Q: The target is a MoaD/ThiS family protein from Paenibacillaceae: MRIEASVPGLLTDCTGGRAKFPLEADTLREALDRMFSDYPLLKRHVYNENGEVRKHVLLCYNKDNIDWLDDLDIPLRPGDKLFVMQLVSGG

The starting antibody Fv, numbered sequentially along each chain, is: VH: QVQLQQSDAELVKPGASVKISCKASGYDFENIFIHWVKQKPEQGLEWIGYIFLDSGKGKYNEKFKGKATLTADKSSSTAYMQLNSLTSEDSAVYFCKMNDSPYWGQGTTLTVSS VL: DIVMTQSQKFMSTSLGNRVSVTCKASQNIGKYLAWFQQKPGQSPKTLIYSASIRASGVPDRFTGSGSGTDFTLTINNVQSEDLAEYFCQQYDDLPFTFGGGTKLEIK

Folding the sequences together gives this model.
């Protein structure tokens, strides 16, 4: 399943200069694993040293912060979106 | 240019409730998060919480749970903060701030007076 | 809660001088610190985020430095429009917290 991932403009240096890019995965967990395997500098900006999403970073699957989801083994649907946002930036 | 327009100043009696609005306008508003901040004279700034405009979900500073309720209306690009059981301690200027902008809303002054 | 301390409540300077506003965190917050400017009667504006990145439209004379627990906002070539209060905020952990502010006066 092909979905669109996106990052804020300040993190595009971590994703090969692309603010939006495709991911090939069947589940949300697989999509996350592929994204951070492909872009390890992005991973350092999203996750702390304990493997938790940083409190000022939002990692969203469609309308949901992944912290609100009970399980990441969710089958992907056509048109699903995965995006990274920062709660504090200056434009 | 992104703008945040807040509702007008409020003068209310103790025990009442008030709902402050923060309307986002400008270009693409996909993925908008709105922070709310309280400023009392001479006491500085306090972070109340944030809300994701698209889902209406967010997080609260524990200090403000029960005092503040954050909601959102995606269709009008507007975030709301309701403050309940008002006392003089709630008299302050309340700001909204978008996650990805250097500019804050203009502030909404709340005065709680007998 | 992470306590942010701005030990200088007031600072006074002259036009063209260099001033430094300090902010200390009660624990290591990495680089997850922002600086805000609030002019009298106005809403705050973001100056710096990620400790050292200038927000859109902020003049080069504002610089941020530091990491971990000790942070500095430096204003070079102070101008009359820099009369304001300056706040730091950490956003490493919830709840996000602000310093108490530093009021800059210009003689």

A: Every structure and binding outcome here is predicted by computation, not measured.

Q: Is VL Y91Q worth making?

A: Not for binding; no change is expected. In CDR-L3, Gln91 keeps the tyrosine's contact with target Val88 but loses His56. The backbone of VL Asp92 now hydrogen-bonds to His56, which may compensate. The starting design remains the incumbent.

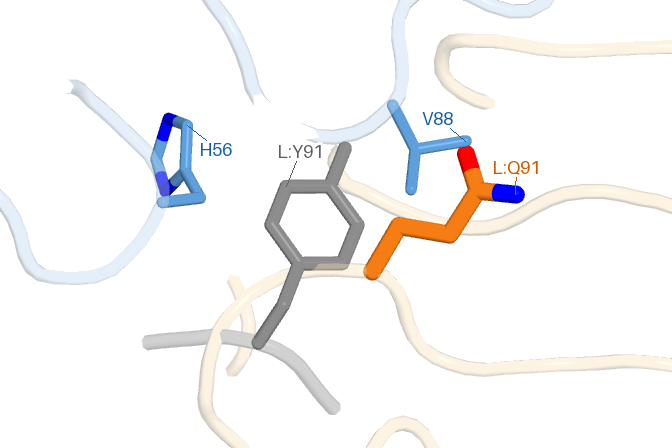
VL Y91Q near target His56 and Val88, with the old side chain gray, the new one orange and target residues blue. Only one of the repeated predictions is pictured each time, with dashes for its possible hydrogen bonds; some don't hold up in repeat predictions, and the text doesn't count them.

Q: Does VL D93T impair binding?

A: Yes, binding is predicted to suffer. Asp93 in CDR-L3 only grazes target Lys55, and the mutant cannot be placed reliably on the target. Losing a negative charge near that lysine might matter, but the structure cannot confirm it.

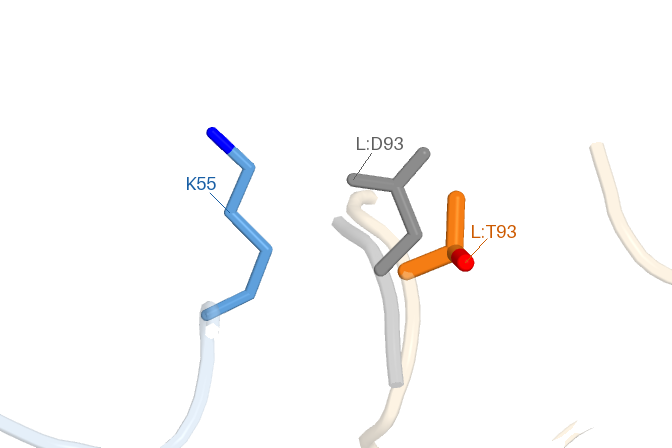
VL D93T near target Lys55.

Q: Where does VH E30Q land relative to the incumbent?

A: On par, by prediction. Glu30 in CDR-H1 forms a salt bridge with target Lys81, while neutral glutamine finds no lasting partner. That bridge seems dispensable, though Glu30 stays.

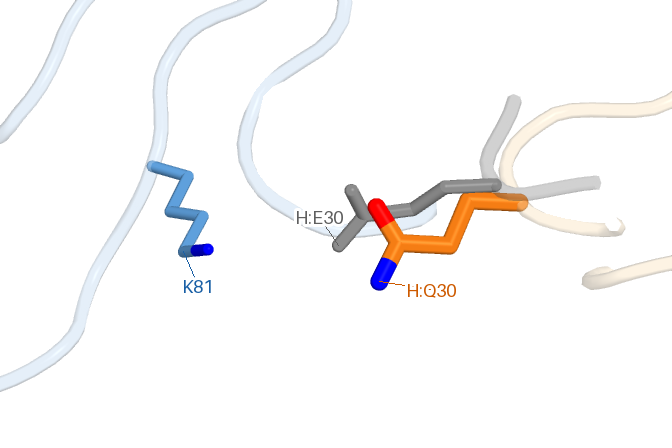
VH E30Q near target Lys81.

Q: Would VL S50D be worthwhile?

A: Probably, yes. A gain in binding is predicted. Ser50 in CDR-L2 has no stable hold on the target, whereas aspartate hydrogen-bonds to target Gln86. A carboxylate reaches farther than serine's hydroxyl and suits a glutamine amide. This mutant becomes the incumbent.

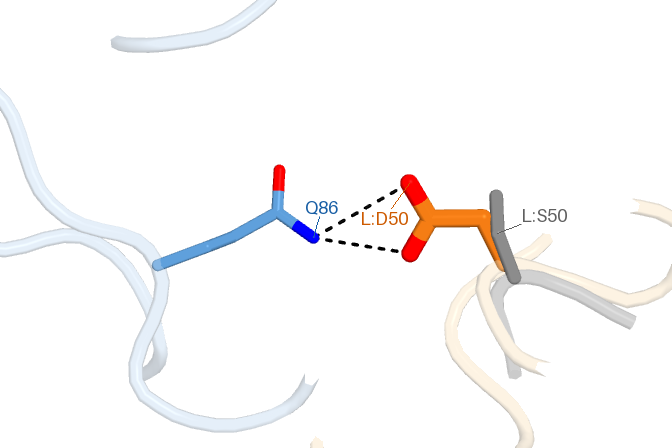
VL S50D near target Gln86.

Q: Does VH N31I + F52L hurt binding?

A: No, it improves predicted binding, and both edits carry forward. In CDR-H1, Ile31 keeps asparagine's contacts with target Phe83 and Met85 and adds Cys60, a nonpolar patch suited to it. In CDR-H2, Phe52 lies against target Lys63, while Leu52 meets Trp68 instead. This mutant alone cannot divide the credit.

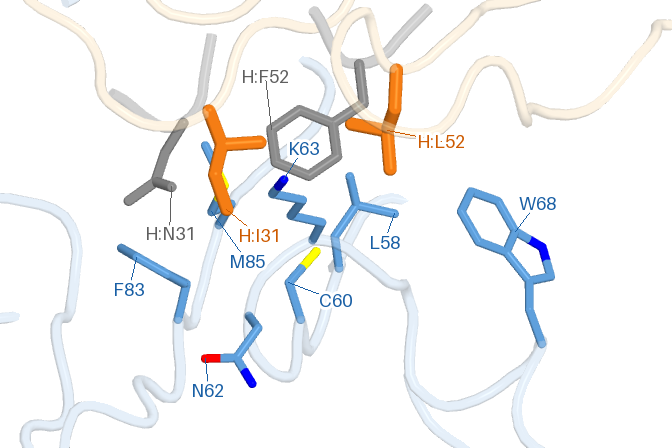
VH N31I + F52L among target Leu58, Cys60, Lys63, Trp68, Phe83 and Met85.

Q: Where does the reversion VH I31N land?

A: Below the incumbent in predicted binding. Asparagine still touches target Phe83 and Met85 but lets go of Cys60. With Leu52 unchanged, this isolates a benefit from Ile31, probably its better fit to a hydrophobic surface.

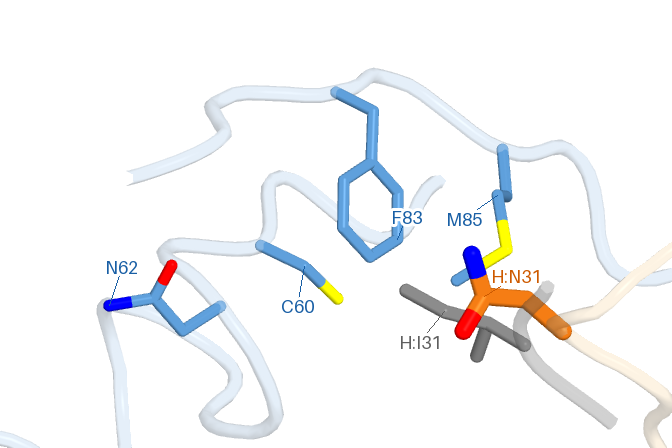
VH I31N near target Cys60, Asn62, Phe83 and Met85.

Q: Is VH L52F + VL D93I worth it?

A: Probably not; binding is predicted to fall. Phe52 adds target Leu58 and Cys60 to leucine's Trp68 contact, while Ile93 loses aspartate's faint touch on target Lys55. Removing Asp93 has now accompanied a decline twice, but either edit could be responsible here.

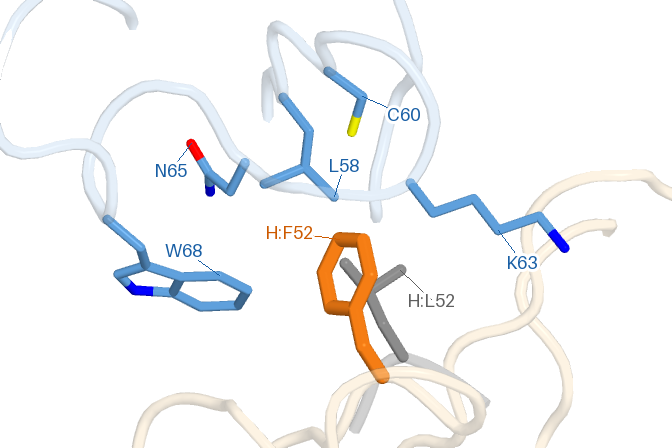
VH L52F near target Leu58, Cys60 and Trp68.

Q: Does VH N99T weaken binding?

A: Yes, according to the prediction. Threonine keeps this CDR-H3 position's backbone hydrogen bond to target Ser89, and also rests against Leu87 and bonds to its backbone. Elsewhere, VH Lys59 loses a salt bridge to target Asp67, but the local contacts do not explain the decline.

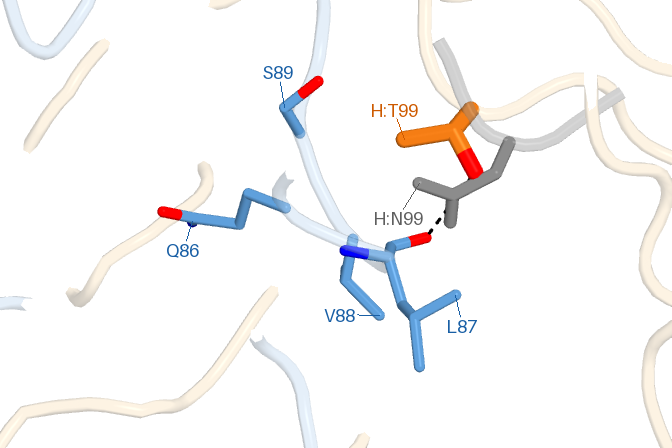
VH N99T near target Gln86, Leu87, Val88 and Ser89.

Q: How does VH K57Q compare with the incumbent?

A: It is predicted to land above it, and takes its place. Lys57 in CDR-H2 lies against target Trp68. Glutamine preserves that contact and adds a hydrogen bond to the backbone of target Asn65. Its amide, able to donate and accept, seems to suit this loop, even as VH Ile31 slips from Cys60 and Leu52 from Trp68.

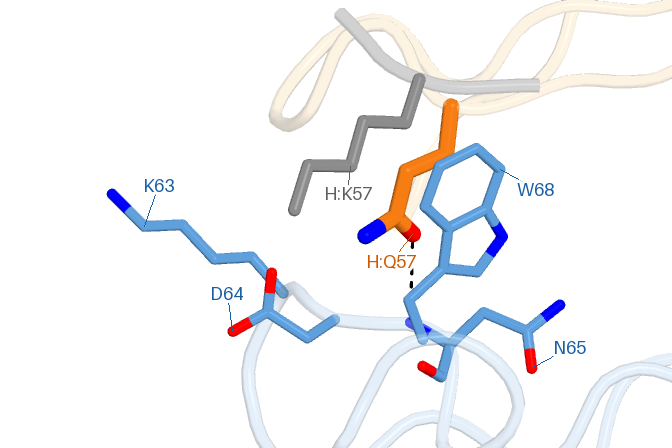
VH K57Q near target Lys63, Asp64, Asn65 and Trp68.

Q: Is VH Q57L + VL S56M worth trying?

A: Probably not; a large fall in binding is predicted. Leu57 still meets target Trp68, but its side chain cannot hydrogen-bond to Asn65. Met56 in CDR-L2 keeps serine's backbone bond with target Gly90. The missing amide is a plausible cause, though the edits are not separated.

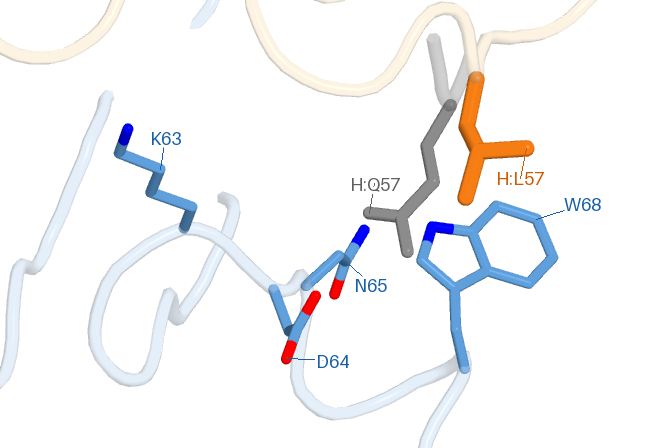
VH Q57L near target Lys63, Asp64, Asn65 and Trp68.

Q: Does VL Y49Q impair binding?

A: Yes, predicted binding is impaired. This framework tyrosine covers target Leu10, Ser89 and Gly90, while glutamine retains only Leu10. Hydrogen bonds from VH His35, VH Asp100 and VL Asp50 to target Leu87, Ser89 and Gln86 also vanish, suggesting that the ring helps seat the target's C-terminal tail.

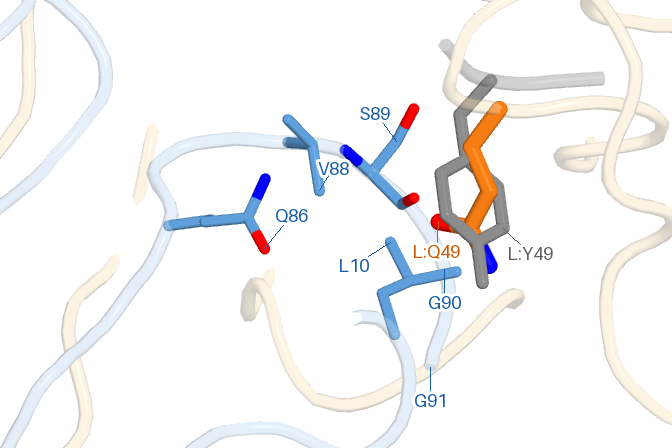
VL Y49Q near target Leu10, Ser89, Gly90 and Gly91.

Q: Where does VH F33L land?

A: Above the incumbent in the predictions, so it carries forward. Phe33 in CDR-H1 touches target Leu58, Met85 and Leu87; leucine keeps only Leu87. However, VH Leu52 now reaches Leu58 and Met85, and VH Ile31 regains Cys60. The smaller side chain may let its neighbors settle into the hydrophobic patch.

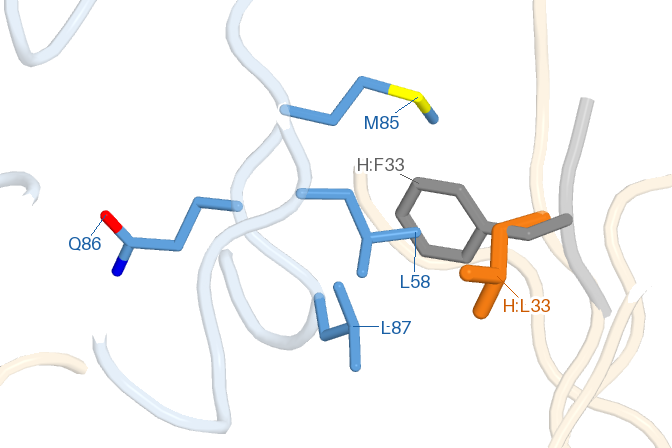
VH F33L near target Leu58, Met85 and Leu87.

Q: Is there a case for VH K59Y + VL D92N?

A: Not for binding; no change is expected. Neither lysine nor tyrosine at VH 59 engages the target consistently in this background, and VL Asn92 merely brushes target Lys55, as aspartate does. Both positions look peripheral, and neither edit is kept.

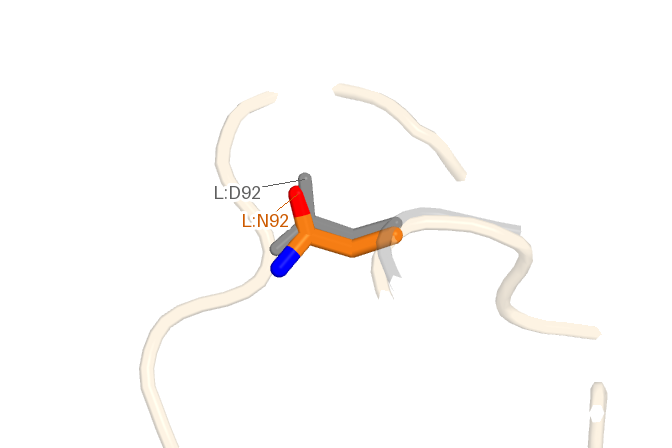
VL D92N, with no target residue close enough to draw.

Q: Does VH S55N + VL Y49F harm binding?

A: Yes, weaker binding is predicted. In CDR-H2, Asn55 keeps serine's hydrogen bond to the target Lys63 backbone but loses its packing there. It gains a bond to target Asp64 while VH Gln57 loses one, so the two may compete. Phe49 preserves tyrosine's contacts with target Leu10, Ser89 and Gly90, yet its missing hydroxyl cannot be ruled out as a cause.

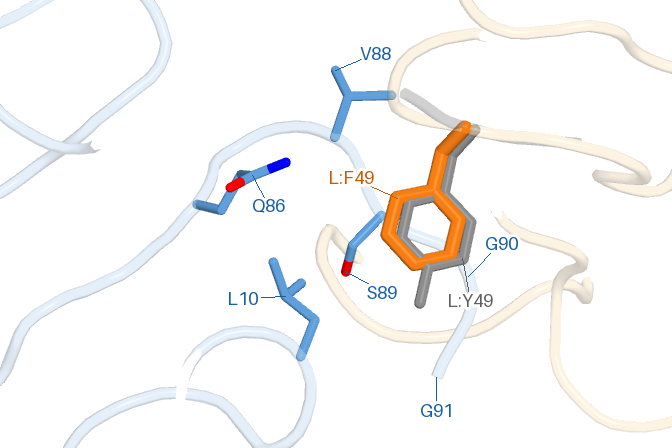
VL Y49F near target Leu10, Ser89, Gly90 and Gly91.

Q: Where does VH L52V + VL Y91W fall against the incumbent?

A: Far below it, by prediction. Leu52 sits against target Leu58 and Met85, whereas the shorter valine hardly reaches Leu58. Trp91 retains tyrosine's Val88 contact and backbone bond to target His56, but no longer lies against that histidine. Glutamine loses that packing too without an evident cost, so the shortened VH 52 or tryptophan's bulk are likelier explanations.

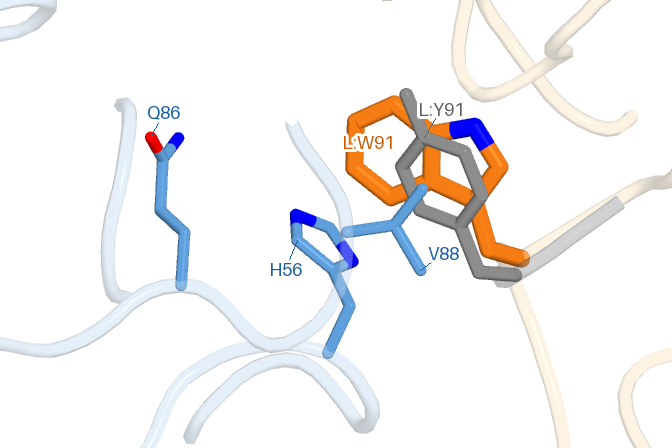
VL Y91W near target His56, Gln86 and Val88.

Q: Is VH D54Y worth making?

A: Probably not; binding is predicted to drop sharply. Both residues at this CDR-H2 position touch target Lys63, but tyrosine brings bulk and removes a complementary charge. VH Glu30 also loses a salt bridge with target Lys20, and VH Tyr50 leaves Leu58, so the disturbance may spread beyond the edit.

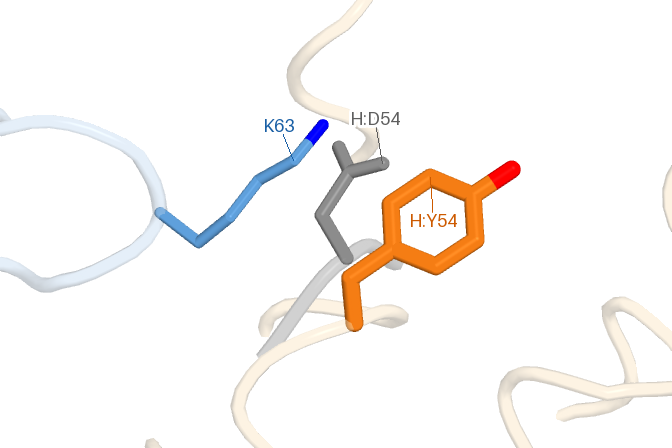
VH D54Y near target Lys63.

Q: Does VL L33V impair binding?

A: No; predicted binding is left intact. Neither residue at this CDR-L1 position makes a persistent target contact, which fits a neutral result. Leu33 stays.

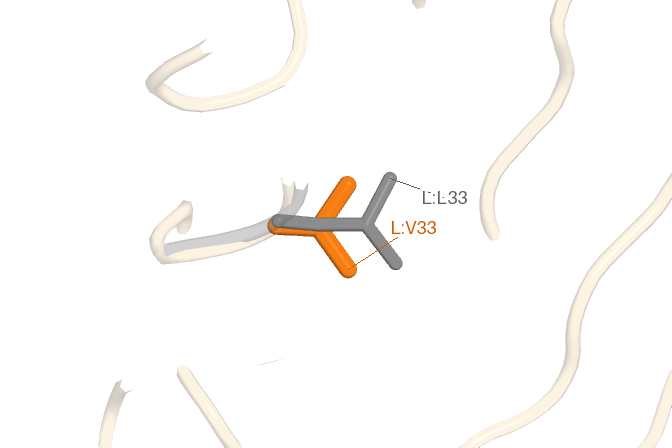
VL L33V, with no target residue close enough to draw.

Q: Where does VH I32L + Q57K land?

A: Below the incumbent in predicted binding. Leu32 in CDR-H1 loses isoleucine's slight touch on target Met85. Lys57 keeps Trp68 but gives up glutamine's hydrogen bonds to target Asp64 and the Asn65 backbone. That agrees with the earlier gain from K57Q, although I32L may contribute.

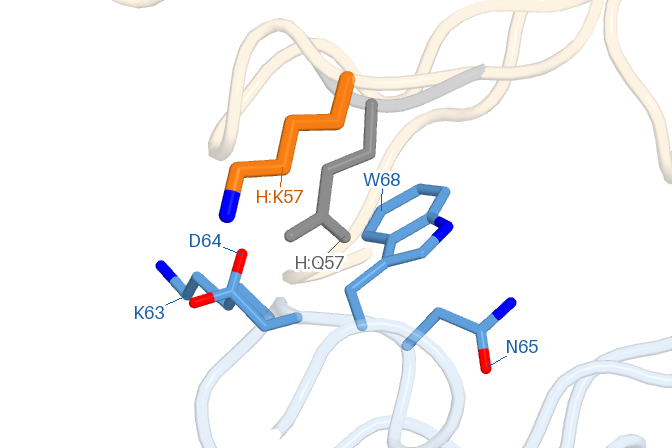
VH Q57K near target Lys63, Asp64, Asn65 and Trp68.

Q: Which design comes out best overall?

A: The one carrying VH N31I + F33L + F52L + K57Q and VL S50D. It is predicted to bind far better than the start, with a confidently modelled interface: VH: QVQLQQSDAELVKPGASVKISCKASGYDFEIILIHWVKQKPEQGLEWIGYILLDSGQGKYNEKFKGKATLTADKSSSTAYMQLNSLTSEDSAVYFCKMNDSPYWGQGTTLTVSS VL: DIVMTQSQKFMSTSLGNRVSVTCKASQNIGKYLAWFQQKPGQSPKTLIYDASIRASGVPDRFTGSGSGTDFTLTINNVQSEDLAEYFCQQYDDLPFTFGGGTKLEIK

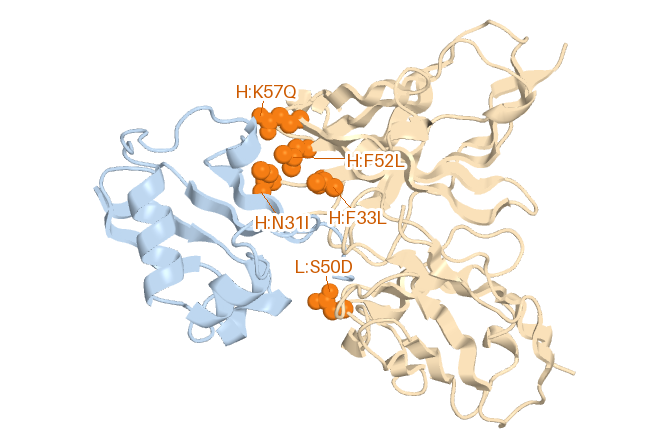
The final complex, with the target pale blue, the binder pale orange and side chains that differ from the start as orange spheres.

Q: What does this target want from a binder?

A: The predictions favor aliphatic side chains at VH 31, 33 and 52, sharing the hydrophobic surface of target Leu58, Cys60, Phe83, Met85 and Leu87. Fit seems to matter more than size, since leucine outperforms phenylalanine at VH 33.

Beside that patch, they favor well-placed polar groups: VH Gln57 for target Asp64 and Asn65, VH Asp54 and Ser55 by Lys63, and VL Asp50 for Gln86. VL Asp93, which forms a salt bridge with target Lys55 in the final model, is best retained. The target's tail, Leu87 through Gly91, is held by hydrogen bonds from VH His35, Asn99 and Asp100 and VL Ser56, alongside the ring of VL Tyr49.

The predictions disfavor tyrosine at VH 54, asparagine at VH 31, threonine at VH 99 or VL 93, and glutamine at VL 49. Valine at VH 52, leucine at VH 57 and tryptophan at VL 91 also warrant caution, though each appears only alongside another edit.